Biochemist: How does a nanobody grip a site that mixes strand edges, small hydroxyls and charges with a few greasy side chains? The target is bacterial 50S ribosomal protein L30.

Target: MPGIKVKLVSSRAARSKDQLATLKGLGLYKFGQERILPDNPSTLGMCEKLKHMVSWERVSEAPPASMTKARRSKKQEAQA

Starting nanobody: QVQLQESGGGLVQPGGSLRLSCAASGSASLEDHVGWYRQVPGKERELVATILSDGDANFADSARGRFTISRGNAKNTVYLQMNNLKPEDTAVYYCWSQSGRYGGRVTWGQGTQVTVSS

The predicted pose of the binder on its target:
């Protein structure tokens, strides 16, 4: 199942509380940060809400089964 | 489909300047979000600068104050002006653009080498 790669492409410091909350929901905190998220309407809605500061694309890589495991990539470790 | 071609890379001494160019073929997809990544060998790509569809320019902390990004007179070209270059700026620089409406596709260039060496 493909995922959606989202990237934070705006570095503007001033942001609304609503925009900050939506970015937190996407897991994006720093300029240039990327995440692979499930391809569903909720993810797309957040990306559309933030289209002026987020870039997104569909990718063949599946999102992690649990967001709590995002601290360390299981696939990269297995290949090392 | 848009194709991107970078140019302007090379060898430069610390404190020097380079201007990278990103040229698109075909339609005006460079009117959407456009940006520059760089990749140091053995490390992940780093987003360095973007110019957004509304003209807003954005920079990584490592580039702020030293780099500028602009669109050319024609809507098919974007420039990255890099000033006061440092050895840590050495990398392959990739242009990318978000083609299509509101996202969904990203197009990458083939990369241009920038080397900052004393």
């Amino acid at each position: 199942m493909p995922g959606i790669k989202v990237k934070l492409v705006s570095s503007r410091a001033a942001r609304s509380k609503d925009q900050l909350a939506t970015l937190k929901g996407l897991g994006l905190y720093k300029f240039g940060q990327e995440r692979i998220l499930p391809d569903n309407p909720s993810t797309l809605g957040m990306c559309e809400k933030l289209k002026h500061m987020v870039s997104w694309e569909r990718v063949s890589e599946a999102p992690p089964a649990s967001m709590t495991k995002a601290r360390r990539s299981k696939k990269q470790e297995a290949q090392a | 489909q848009v194709q991107l071609q970078e140019s302007g890379g090379g060898l430069v001494q610390p404190g020097g300047s380079l201007r990278l160019s990103c040229a698109a073929s075909g339609s005006a997809s460079l009117e959407d979000h456009v940006g520059w990544y760089r990749q140091v060998p053995g490390k992940e790509r780093e987003l360095v600068a973007t110019i957004l569809s509304d003209g807003d320019a954005n920079f990584a902390d490592s580039a702020r104050g030293r780099f500028t990004i602009s669109r050319g007179n024609a809507k098919n070209t974007v420039y990255l002006q890099m000033n006061n270059l440092k050895p840590e700026d050495t990398a392959v620089y990739y242009c990318w653009s978000q083609s299509g409406r509101y996202g969904g596709r990203v197009t990458w260039g083939q990369g241009t080498q920038v080397t900052v060496s004393s």

Structural biologist: It has to satisfy polar groups while covering the nonpolar ones. All structures and binding outcomes here are computed predictions, not measurements. Numbering runs sequentially along each chain, and residues are the binder's unless marked as the target's.

Biochemist: What does L52Q+F59Y+Y102F+R105E do? In CDR2, Leu52 touches target Val9 and Phe59's backbone bonds to target Ser11. In CDR3, Tyr102 meets target Lys51 and Trp56, while Arg105 grazes target Trp56 and Glu57.

Structural biologist: Predicted affinity is lower than for the start, with no reliable pose. Glu105 might repel target Glu57, but no substitution is isolated.

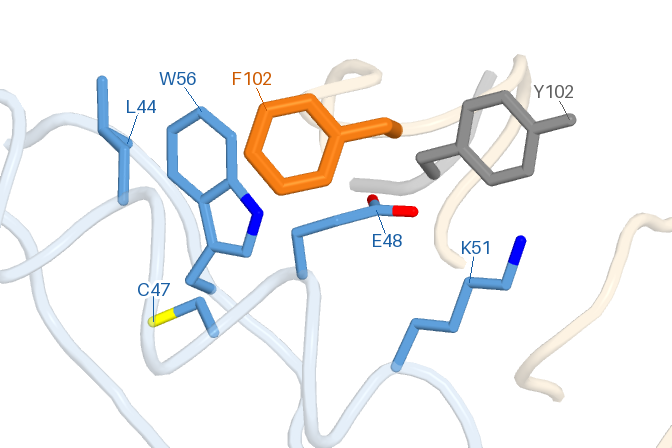
Y102F near target Lys51 and Trp56, with old side chains gray, new ones orange and target residues blue. Only one of the repeated predictions is pictured each time, with dashes for its possible hydrogen bonds; only those that persist from model to model count as bonds in the text.

Biochemist: And N58L+R105H+V106H? Asn58 hydrogen-bonds to target Ser10 and Ser11 and lies against target Phe31; Val106 rests on target Glu57.

Structural biologist: Predicted affinity is much lower, and the placement is uncertain. Leucine cannot make the amide's hydrogen bonds, which may contribute.

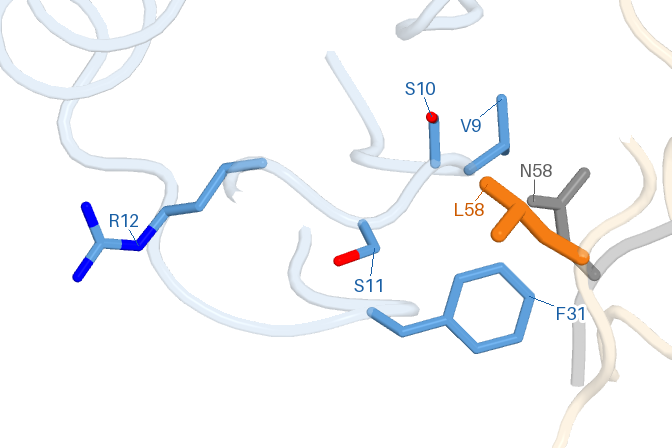
N58L beside target Ser10, Ser11 and Phe31.

Biochemist: What about T50S+G103I+V106L? Thr50 bonds to the backbone of target Val9 and touches target Phe31; Gly103 skims target Trp56.

Structural biologist: This gives lower predicted affinity and no dependable pose. Serine keeps the hydroxyl but lacks the methyl, perhaps weakening the packing.

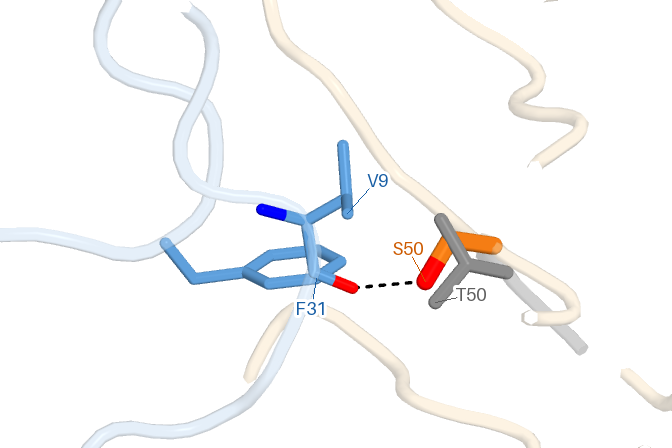
T50S beside target Val9 and Phe31.

Biochemist: F59Y+G104E? Gly104 makes a backbone-to-backbone hydrogen bond with target Trp56.

Structural biologist: Predicted affinity is far lower, without a trustworthy pose. A long acidic side chain may fit poorly near target Glu57, though Tyr59 could share the blame.

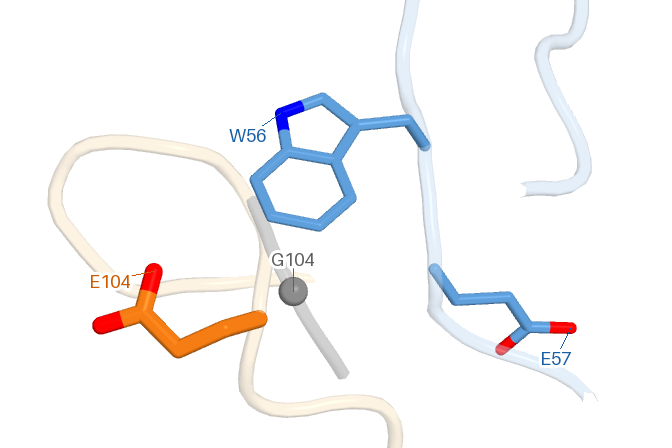
G104E near target Trp56 and Glu57.

Biochemist: How does G104A+V106S fare, changing that glycine and the valine on target Glu57?

Structural biologist: Predicted affinity is higher, making this the running best. Ser106 hydrogen-bonds to target Glu57 through both backbone and side chain. That plausibly outweighs the loss of Gly104's backbone bond and of Tyr102's contact with target Lys51.

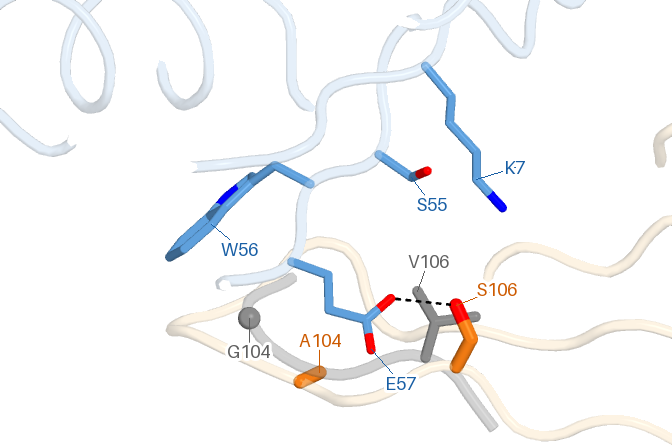
V106S and G104A near target Trp56 and Glu57.

Biochemist: From there, F59W+G103P+R105F+S106F? Apart from Ser106, these residues now only brush the target.

Structural biologist: Predicted affinity is lower. Pro103 settles on target Trp56, and Phe106 spreads over target Lys7, Ser55, Trp56 and Glu57. The extra packing apparently fails to repay the serine's hydrogen bonds.

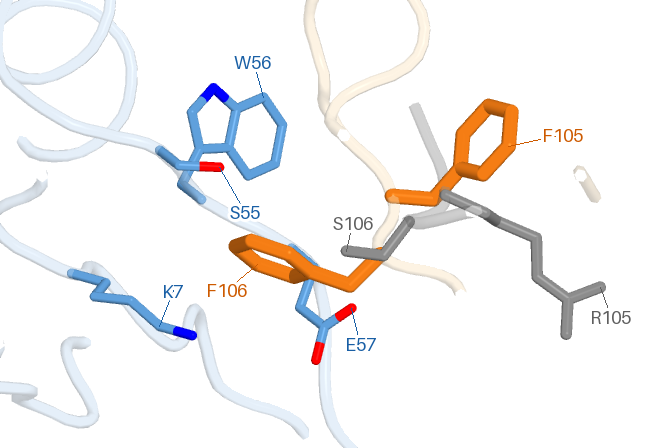
S106F and R105F near target Lys7, Ser55, Trp56 and Glu57.

Biochemist: L52I+N58D alters the leucine on target Val9 and the asparagine on the target serines. What follows?

Structural biologist: Lower predicted affinity. Ile52 only grazes target His52. Asp58 bonds to target Ser11 and the backbone of target Arg12, but no longer to target Ser10, and Asp56 loses its salt bridge to that arginine. The neighbouring carboxylates may compete.

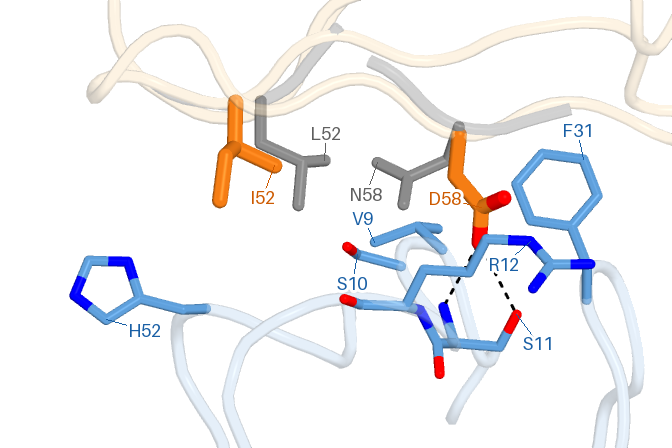
N58D and L52I near target Val9, Ser10, Ser11 and Arg12.

Biochemist: And T50W+W96T? Both original residues touch target Val9, and Trp96, in CDR3, also covers target Ser55.

Structural biologist: Predicted affinity is much lower, with no credible pose. Tryptophan probably crowds position 50, while threonine covers less at 96.

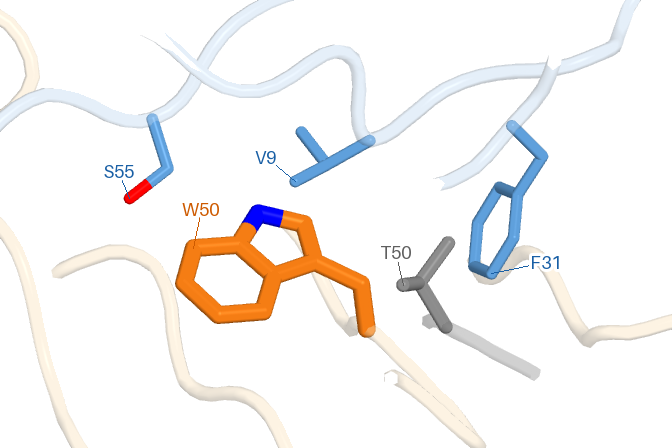
T50W near target Val9 and Phe31.

Biochemist: N58D+Y102P+S106V? It changes both hydrogen-bonding residues, 58 and 106, plus Tyr102, now just brushing target Trp56.

Structural biologist: Predicted affinity comes out lower. Pro102 leans on target Trp56, but Val106 makes no hydrogen bonds to target Glu57. The bond to target Ser10, the Asp56 salt bridge and Leu52's packing also go; the polar losses likely matter.

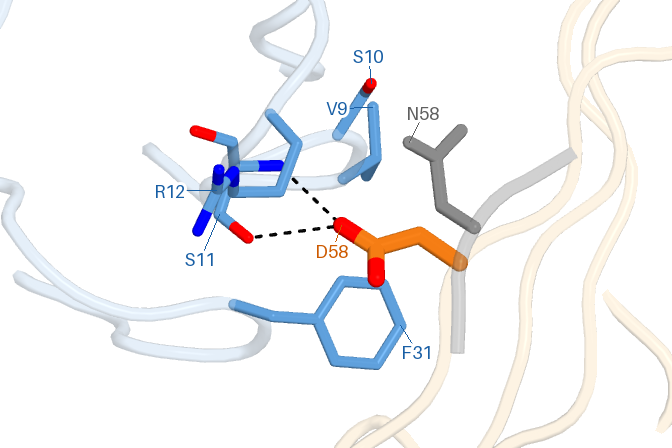
N58D beside target Ser10, Ser11 and Arg12.

Biochemist: What of H33I+T50F? His33, in CDR1, lightly contacts target Val9, Lys51, Val54 and Ser55, and Thr50 holds the target's backbone.

Structural biologist: Far lower predicted affinity, and no convincing pose. Both substitutions remove polar groups, and the ring may be too large for position 50.

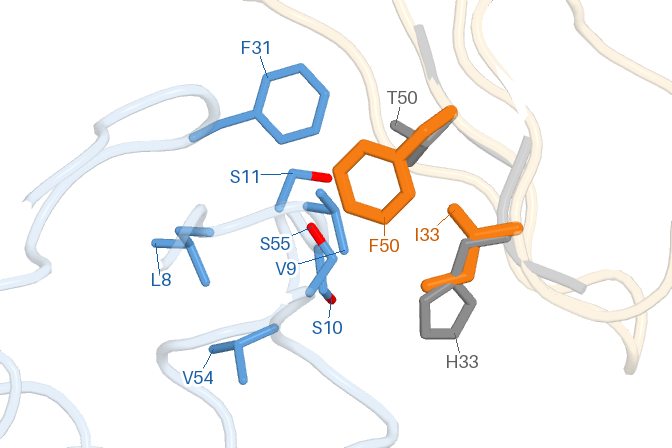
T50F and H33I laid onto the earlier design's pose, near target Val9, Phe31 and Ser55.

Biochemist: N58D+F59R+A104V? Beside Asn58, Phe59 now skims target Ser11 and Phe31; Ala104 skims target Trp56 and Glu57.

Structural biologist: Predicted affinity is again far lower, and the pose is unresolved. Position 104 may have room only for small residues, though the other substitutions cloud that inference.

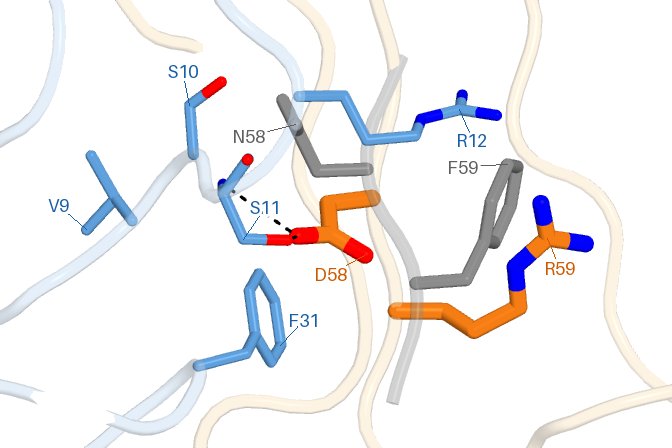
N58D and F59R near target Ser11, Arg12 and Phe31.

Biochemist: S29P+V34T+A57T+G100Q changes residues across the three CDRs that have no steady target contact. What happens?

Structural biologist: Predicted affinity is higher, so this becomes the running best. Of the new residues, only Gln100 engages, hydrogen-bonding to target Ser55 and the backbone of target Trp56. His33 gains contacts with target Val9 and Ser55, while Leu52 slips off that valine. The added hydrogen bonds are a plausible cause.

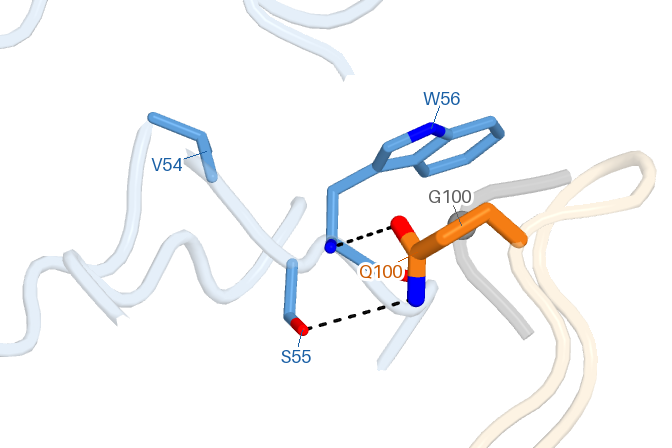
G100Q near target Val54, Ser55 and Trp56.

Biochemist: Then N58Y+Q98K+Q100F+R105H? Gln98, like Gln100, bonds to the backbone of target Trp56; Asn58 still holds the target serines, and Arg105 grazes target Glu57.

Structural biologist: Predicted affinity is much lower, with no reliable placement. Removing these amides together probably strips hydrogen bonds from both sides of the site.

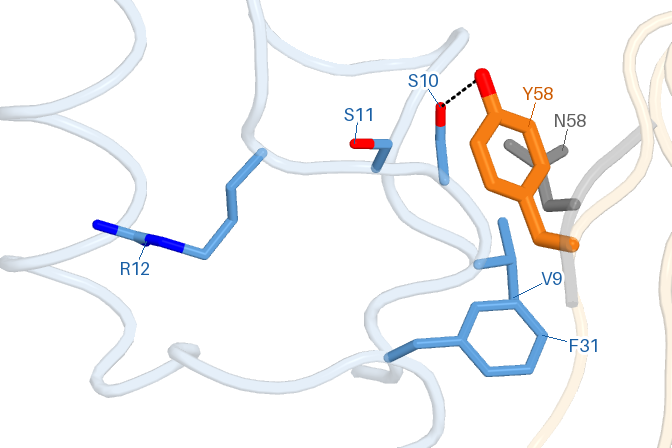
N58Y beside target Ser10, Ser11 and Phe31.

Biochemist: How about L52I+S53G+G55D in CDR2? Leu52 now just brushes target Val9, Ser10 and His52; the others make no lasting contact.

Structural biologist: With higher predicted affinity, this takes over as the running best. Ile52 sits against target Val9 and Ser10, although His33 loses packing on target Val9, and Asp56 on target Arg12. Gly53 and Asp55 make no steady contact but may reshape the loop. Isoleucine fared differently alongside Asp58, so context seems to matter.

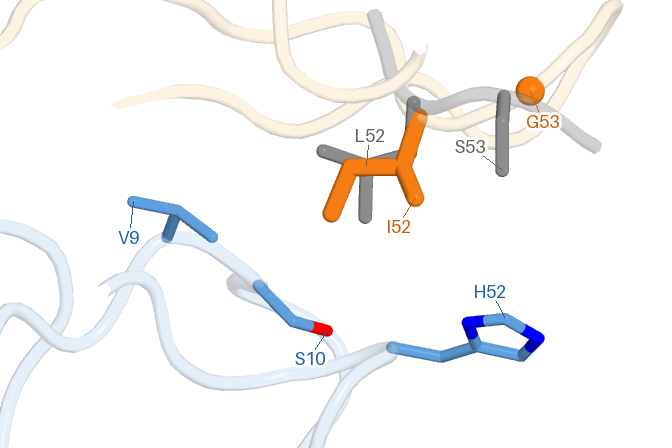
L52I and S53G near target Val9, Ser10 and His52.

Biochemist: S99G+Y102L? Ser99 has no steady partner, and Tyr102 grazes target Trp56.

Structural biologist: Predicted affinity is higher, and both substitutions join the running best. Leu102 only skims target Trp56 and Arg58, and Gly99 stays clear. Target Lys7 trades a hydrogen bond with Tyr37 for one with Ser106. These contacts don't clearly explain the gain.

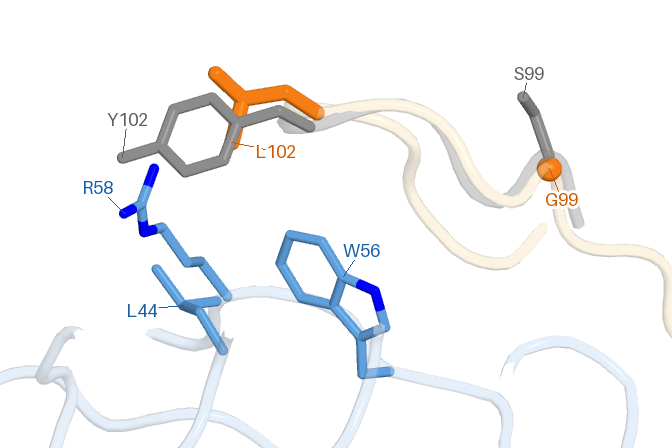
Y102L and S99G near target Trp56 and Arg58.

Biochemist: And I52P+N58D? Ile52 now touches target Val9, Ser10 and His52, with Asn58 bonded as before.

Structural biologist: Predicted affinity is lower. Pro52 keeps only target Val9, and Asp58 lacks the bond to target Ser10. Asp56 picks up that serine and Tyr37 regains target Lys7, but Ser106 loses the lysine, Phe59 its backbone bond and Leu47 its contact with target Val9. Those losses probably outweigh the gains.

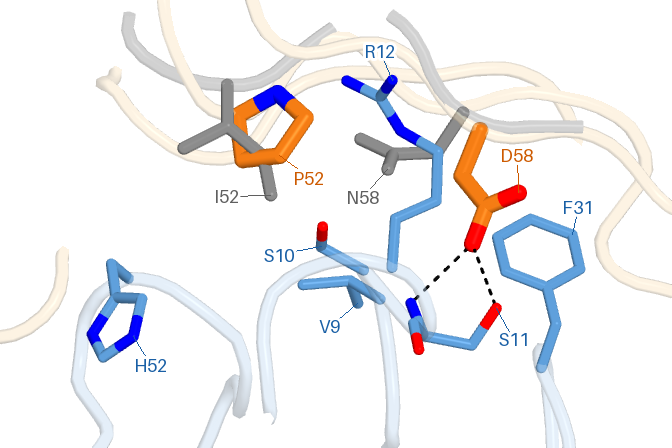
N58D and I52P near target Val9, Ser10, Ser11 and His52.

Biochemist: Which design is best overall?

Structural biologist: The one carrying S29P+V34T+L52I+S53G+G55D+A57T+S99G+G100Q+Y102L+G104A+V106S. Its predicted affinity is far higher than the start's, though the modelled interface is only moderately confident, and Gln100 is no longer among its firm contacts.

Final nanobody: QVQLQESGGGLVQPGGSLRLSCAASGSAPLEDHTGWYRQVPGKERELVATIIGDDDTNFADSARGRFTISRGNAKNTVYLQMNNLKPEDTAVYYCWSQGQRLGARSTWGQGTQVTVSS

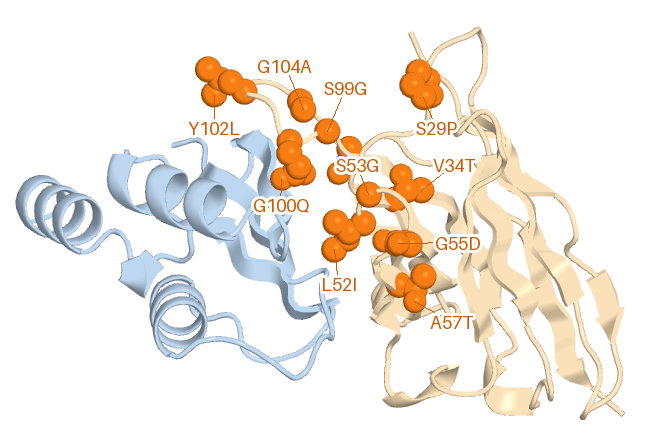
The final complex, target pale blue and binder pale orange, with side chains that differ from the start as orange spheres.

Biochemist: So what does this target want from a binder?

Structural biologist: The predictions favor a nonpolar patch ringed by hydrogen bonds. Leu47, Thr50, Ile52 and Trp96 cover target Val9, and framework Leu47 and Ala60 help cover target Phe31. Position 50 seems to need a small, branched hydroxyl side chain, and position 58 a neutral amide for target Ser10 and Ser11.

Around them, Asp56 pairs with target Arg12, Tyr37 with target Glu34, His33 with target Ser55 and the Lys51 backbone, and Gln98 with the backbone of target Trp56. A small hydroxyl at 106 serves target Lys7 and Glu57.

The predictions disfavor aromatic rings at 50, replacing Asn58 even with aspartate, going beyond alanine in size at 104, and greasy bulk at 106. Since substitutions always came in groups, each of these preferences remains an inference.